Nanobody mutations against a Bacillaceae CBS domain-containing protein

This site on a CBS domain-containing protein from Bacillaceae poses a problem of mixed chemistry. Its strands carry aromatic and aliphatic side chains, while the neighboring loops and helices are rich in charge. A binder has to cover the greasy surface without leaving polar groups, including those of the backbone, buried and unpaired.

Target sequence: MQAQDMMMHDVHRVNHTDSIRTVLAKLIHEEISGMPVTDQSGNIVAYISEEDIMRYIGKHKDFFVDSLYTVAVIPGDRHPFDERIEEVLDLNVMELADDSVLTASVETAGEEVAALLGKDEVKKLPVEKDGRLVGIISRGDVIRHIFHSKL

Starting nanobody (VHH): QVKLEESGGGSVQTGGSLRLTCAASGRTSSINVMGWFRQAPGKEREFVSGIVWLGGNAGYADSVKGRFTISRDNAKNTVDLQMNSLKPEDTAIYYCAAVDTDRERLTLSTFNYWGQGTQVTVSS

Structure prediction before any mutation:
Amino acid sequence: MQAQDMMMHDVHRVNHTDSIRTVLAKLIHEEISGMPVTDQSGNIVAYISEEDIMRYIGKHKDFFVDSLYTVAVIPGDRHPFDERIEEVLDLNVMELADDSVLTASVETAGEEVAALLGKDEVKKLPVEKDGRLVGIISRGDVIRHIFHSKL
Amino acid sequence: QVKLEESGGGSVQTGGSLRLTCAASGRTSSINVMGWFRQAPGKEREFVSGIVWLGGNAGYADSVKGRFTISRDNAKNTVDLQMNSLKPEDTAIYYCAAVDTDRERLTLSTFNYWGQGTQVTVSS
């Protein structure tokens, strides 16, 4: 069993030049929580999720930096929530997306796919063939393909 | 892993200006705060300025407030430190640093990614 046997082929994506406005429109329309980001050749370059957007617009705590005999403050938020909402829409997707995205090849063994998706930080696993996006795998996809026939 | 690389150091006379740039690469989405420290000969490394990676809010040590401005360019994964009205006391090695923790209290040891440093020399 390989990644290509478990993956969803109808993969929603955005281009690395797209805005968060385009991302949000697609997440809402397709009712999905995240998607791969590709370059113009279709190579996977990042992953963008609702969590990334929530981290931007959510309330941010101050940081306090101890510096010898003083404490410097880096404020968490300078703008109200409504302004942060407007700001995020005009950002390029690569300003928020995770550019260290883990991927599988089409030939990656099912047990390795399960190992990757078992990590808390890996919500979805994009599948590539020669670097190009060809599919995506969720934990549910792995569960269904491995266990359906055993229940 | 995050890699940091500084540029822009050099020598200027008192009252001059320099612009330092720090380029980040690798898992840059994990960065919460990025900034600058400096170390003069015979002194401990001290905080200069920091910026929240998302949102762009900045903080400054009192000794540089009003003279230094930190900014970021999300598209290039860079942070710049514009240093104006430089004084001989600003002479130091300037280090870019980053932290990926969500702790509110940051110390020298909390910053777990460091550049190699760039020399800034301010002469009379």

All structures here are modeled, and every effect on binding is a prediction drawn from them, not a measurement. Residues are numbered sequentially along each chain, not by an antibody scheme.

In the starting complex, binder V33 and V52 lie against target F63, and binder F47 covers target V65 and A72. In CDR3, E104 and L106 form backbone hydrogen bonds with the target strand at F64 and D66, and R105 makes a salt bridge with D66. Each mutant is built on and compared with the template, meaning the best design so far. Mutations are always in the binder.

1. The mutations under evaluation are N32Y and V52Q, and the resulting nanobody is predicted to bind far more tightly than the template. In CDR1, N32 only grazes target F63, whereas Y32 rests against it. In CDR2, Q52 keeps the valine's contact with F63 and adds hydrogen bonds to the target backbone at K61, I74 and P75. Nearby, binder V33 reaches target I74, and binder N57 trades a hydrogen bond to the P75 backbone for one to R78. Better cover of F63 and an amide that satisfies backbone groups are both plausible causes, and this mutant cannot separate them. Both mutations enter the template.

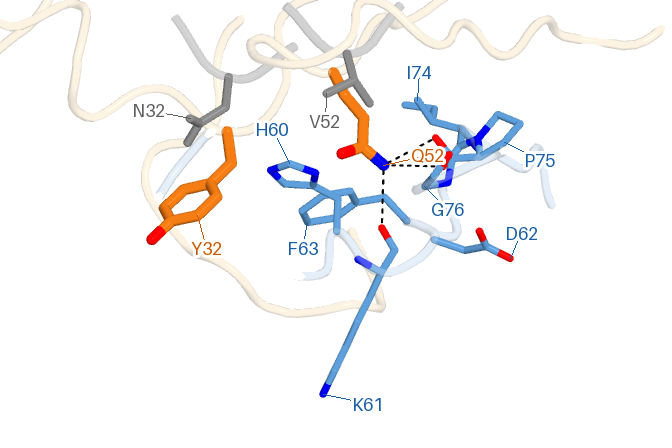
N32Y and V52Q near target K61, F63, I74 and P75, with old side chains in gray, new ones in orange and target residues in blue. Only one of the repeated predictions is pictured each time, with dashes for its possible hydrogen bonds; the discussion ignores those that don't recur across predictions.

2. By the model's reckoning, the G50R mutant is a far weaker binder than the template. G50, in CDR2, sits at the edge of contact with target I74. The mutant cannot be placed reliably on the target, so there are no new contacts to read. A long, charged side chain probably fits poorly beside this hydrophobic residue. G50 stays.

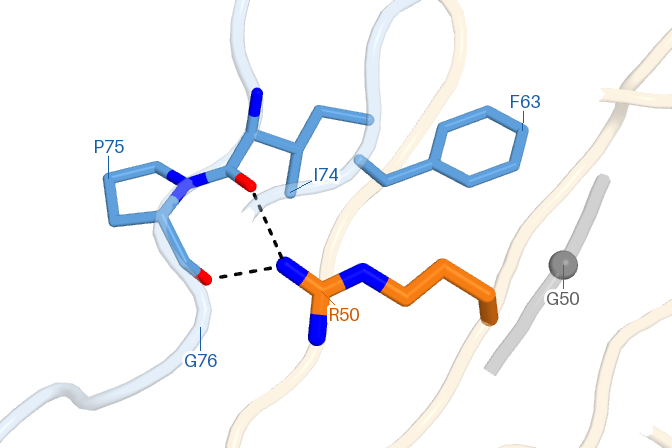
G50R with target F63, I74, P75 and G76.

3. Predicted consequence of V33Y, G50T and L54Y: greatly weakened binding. In the template, V33 of CDR1 touches target F63 and I74, G50 lies just short of I74, and L54 of CDR2 leans on the helical residues R55 and Y56. Again no dependable complex emerges. All three mutations add bulk and a hydroxyl, so crowding is a reasonable guess, but none can be blamed individually. All are discarded.

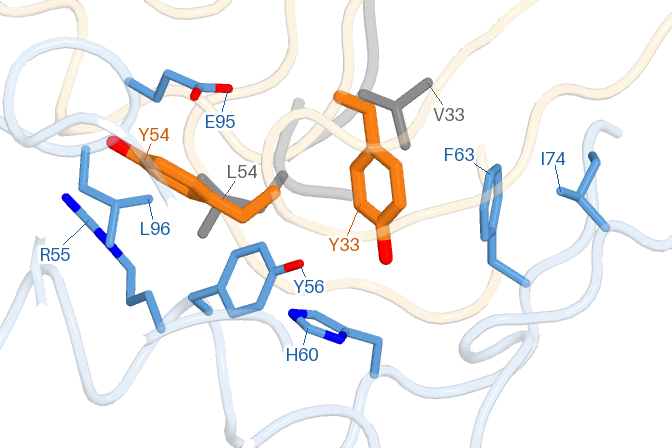
V33Y and L54Y with target R55, Y56, F63 and I74.

4. It is R105Y that is evaluated here, and the mutant is expected to bind about as tightly as the template. In this comparison the CDR3 arginine only brushes target F64, while tyrosine settles against it. Elsewhere, binder N57 loses its hydrogen bond to target R78. The new aromatic contact brings no net benefit, and the template keeps R105.

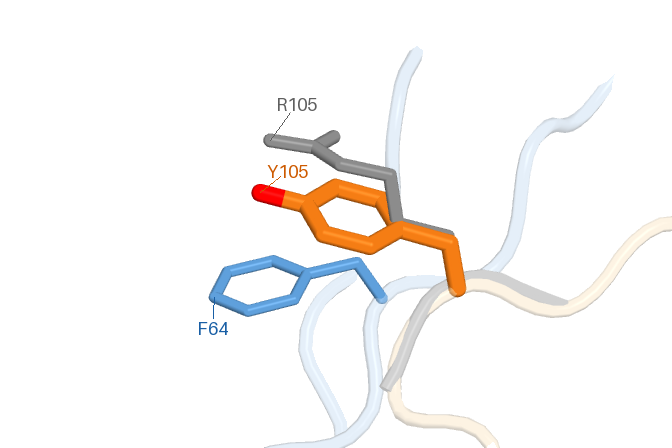
R105Y beside target F64.

5. The model rates the G59W mutant about as good a binder as the template. The CDR2 glycine hardly reaches target V73, I74 and P75, whereas tryptophan lies across A72, V73 and I74. Binder A75 gains contact with target M94 and E95, and binder F111 with target V65, but binder F47 loses its backbone hydrogen bond to target S67. There is evidently room for a large ring, though the gains may be offset by that loss. G59W is not kept.

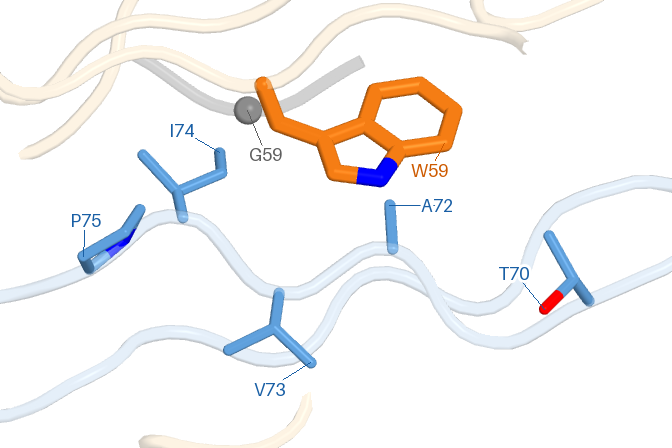
G59W with target A72, V73, I74 and P75.

6. Computed consequence of I51L: preserved binding. Both isoleucine and leucine at this CDR2 position make only marginal contact with target I74. Exchanging isomers at a position so little involved would be expected to matter little. I51 remains.

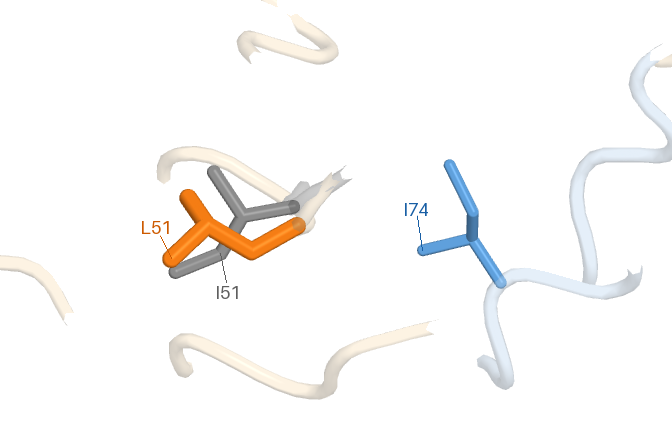
I51L near target I74.

7. The mutation being evaluated is G55I, and the result is a tighter predicted binder than the template. G55, in CDR2, has no consistent contact with the target. Isoleucine reaches target H60 and G76, which belong to the loops on either side of the strands. Binder N57 loses its hydrogen bond to target R78, but the new nonpolar contact apparently outweighs this, probably by filling space that glycine leaves empty. G55I joins the template.

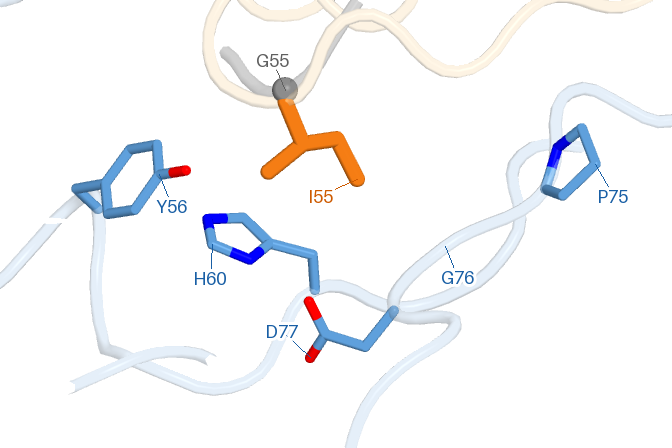
G55I with target Y56, H60, P75 and G76.

8. By the model's reckoning, the mutant carrying S29P, Q52L and F111Y is a weaker binder than the template. L52 still touches target F63 and I74, but it cannot make the glutamine's hydrogen bonds to the backbone of K61, I74 and P75. In CDR1, P29 gives up the serine's backbone hydrogen bond to target R55 and sits against D98 instead. Position 111 in CDR3 stays barely in reach of target V65. Among other shifts, the binder's F47 loses its bond to target S67 and its I55 leaves target G76, while its D102 gains a backbone bond to target K61. The lost polar contacts at 52 are a likely cause, although the other mutations may contribute. None is kept.

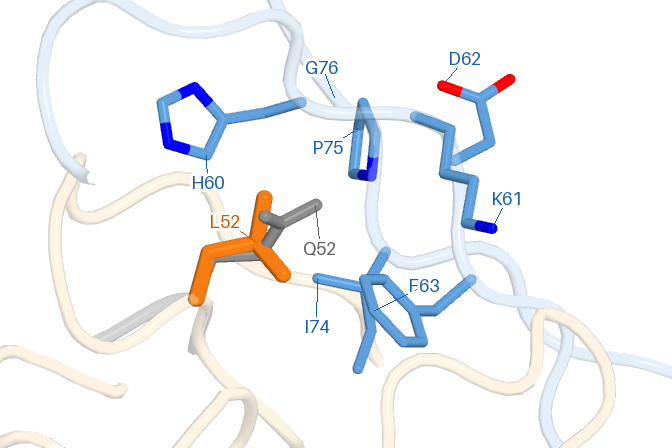
Q52L with target K61, F63, I74 and P75.

9. Predicted consequence of G50F and I55V: weakened binding. F50 makes the contact with target I74 that glycine nearly misses, while the shorter V55 holds target H60 but no longer reaches G76. Binder D102 gains a salt bridge and a backbone hydrogen bond with target K61, and binder N57 regains its bond to target R78, but the bond from binder F47 to target S67 disappears. Crowding at 50, poorer filling at 55, or both could explain the decline. The template is unchanged.

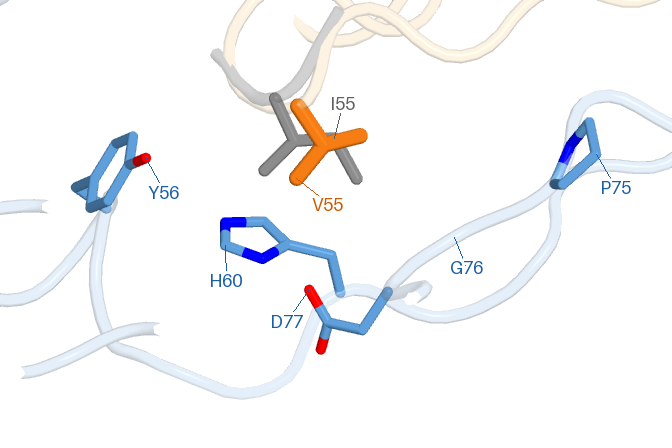
I55V with target H60, P75 and G76.

10. G59Y and R103A are evaluated together, and the mutant is predicted to bind about as tightly as the template. Like tryptophan before it, Y59 covers target A72, V73 and I74, and again binder F111 gains target V65 while binder F47 loses its bond to target S67. Position 103 in CDR3 is peripheral, with arginine skimming target F63 and alanine skimming K61 and F63. The repeated pattern suggests that a ring at 59 exchanges one contact for another. Neither mutation is adopted.

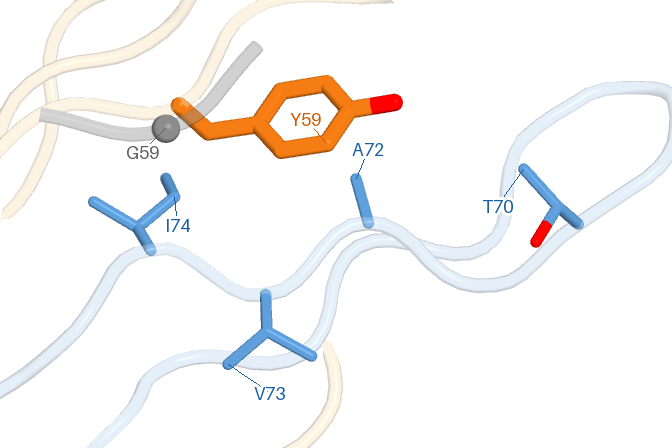
G59Y with target A72, V73 and I74.

11. The model judges the Y32L mutant about as good a binder as the template. Leucine rests on target F63 as tyrosine does. In CDR3, E104 loses contact with target K61 and R105 with target D66, without evident cost. Position 32 seems to need neither a ring nor a hydroxyl to cover F63. Y32 stays.

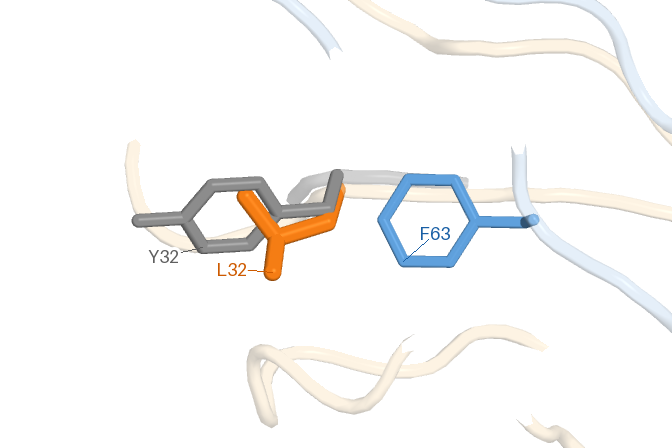
Y32L against target F63.

12. Predicted consequence of N57Q, R103Y and E104P: strengthened binding. In CDR2, Q57 keeps the asparagine's contacts with target P75 and R78 and its hydrogen bond to the G76 backbone, but lacks the bond to P75. Y103, like the arginine, scarcely meets target F63. P104 drops the glutamate's contact with target K61 and retains the backbone hydrogen bond to F64, which proline can accept through its carbonyl. The contacts do not explain the gain. Proline may stiffen CDR3 in its bound shape, but no mutation is isolated here. All three enter the template.

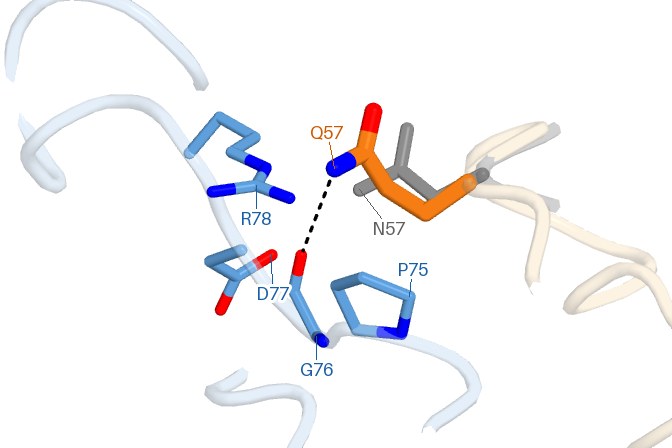
N57Q with target P75, G76, D77 and R78.

13. It is P104V that is being evaluated, and the modeled binding is about as tight as the template's. Valine keeps the backbone hydrogen bond with target F64 and adds side-chain contact with K61 and F63. Proline's rigidity is therefore not essential, though valine's extra contact could be compensating for its loss. P104 is retained.

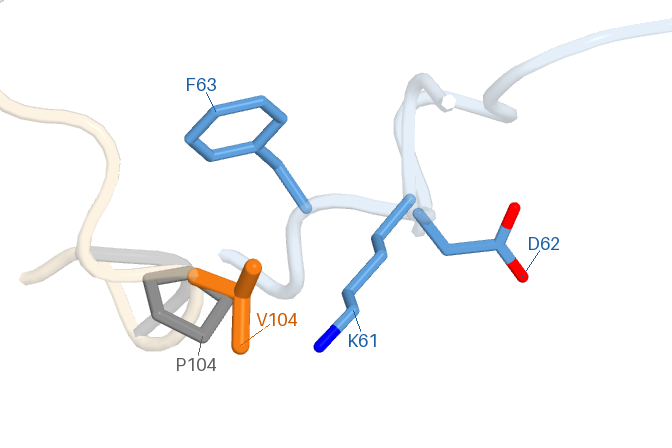
P104V with target K61, D62 and F63.

14. By the model's reckoning, the Y103F mutant is about as good a binder as the template. Either ring has only a glancing contact with target F63. The hydroxyl appears dispensable, as expected for a side chain at the margin of the interface. Y103 stays.

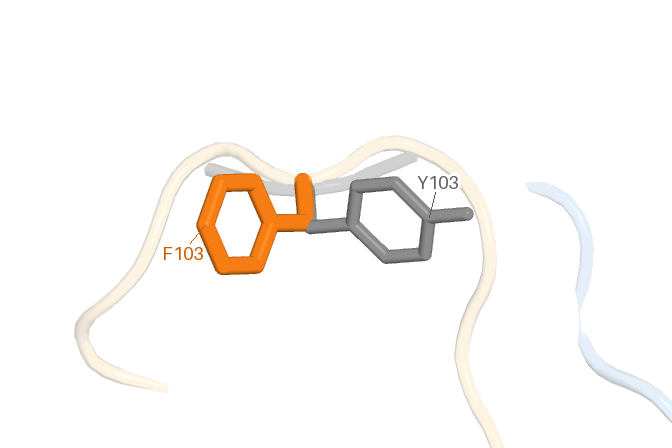
Y103F, with no target residue close enough to be drawn.

15. Computed consequence of I55G: weakened binding. Returning to glycine removes the contacts with target H60 and G76 and leaves no lasting contact in their place. This mirrors mutant 7 on a later template and supports the view that the isoleucine side chain itself contributes. I55 is kept.

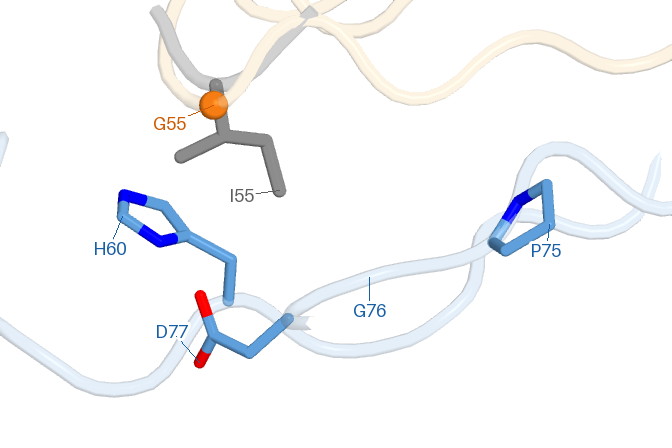
I55G with target H60, P75, G76 and D77.

16. The mutations evaluated are I51F, A58W and R105Y, and the mutant is a looser predicted binder than the template. In CDR2, F51 and W58 remain at the fringe of target I74 and of V73 to P75, respectively, despite their size. Y105 exchanges the arginine's salt bridge with target D66 for contact with F64, and binder N74 loses touch with target E95. The lost salt bridge may matter, but R105Y alone is neutral on an earlier template, so poorly accommodated bulk at 51 or 58 is also a candidate. None of these mutations is kept.

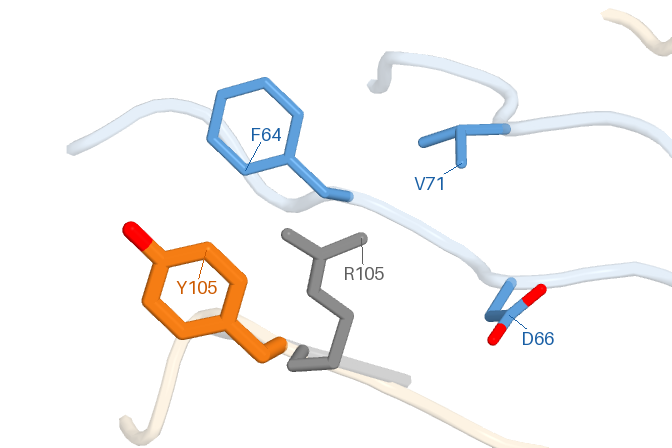
R105Y with target F64, D66 and V71.

The best design overall is mutant 12, which carries N32Y, V52Q, G55I, N57Q, R103Y and E104P. It is predicted to bind far better than the starting nanobody, although its modeled interface is only moderately certain.

Final sequence: QVKLEESGGGSVQTGGSLRLTCAASGRTSSIYVMGWFRQAPGKEREFVSGIQWLIGQAGYADSVKGRFTISRDNAKNTVDLQMNSLKPEDTAIYYCAAVDTDYPRLTLSTFNYWGQGTQVTVSS

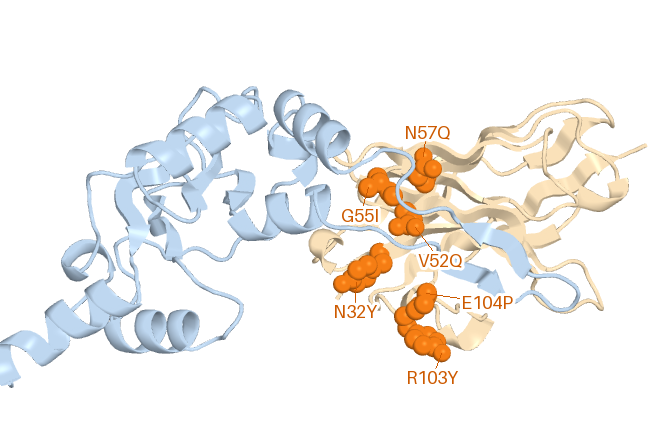
The final complex, with the target in pale blue, the binder in pale orange and side chains that differ from the start as orange spheres.

The predictions favor a binder that covers the target's hydrophobic strands and pairs with its exposed backbone. Target F63 is the hub, met by binder positions 32, 33, 52 and 106, while binder F47 covers target V65, A72 and I74. Tyrosine or leucine serves at 32. At 52 the models favor glutamine, which combines contact with F63 and hydrogen bonds to the target backbone, although it is never tested alone. The best-supported single choice is isoleucine at 55, spanning target H60 and G76. An amide at 57 bonds to the G76 backbone. CDR3 holds target F64 and D66 through the backbone of 104 and 106, with proline or valine suitable at 104 and R105 supplying a salt bridge that may be replaceable.

The predictions argue against arginine at 50 and glycine at 55, and more tentatively against any enlargement at 50, tyrosines at 33 and 54, leucine at 52 and large rings at 51 and 58. Aromatic residues at 59, or tyrosine at 105, add contact without improving predicted binding.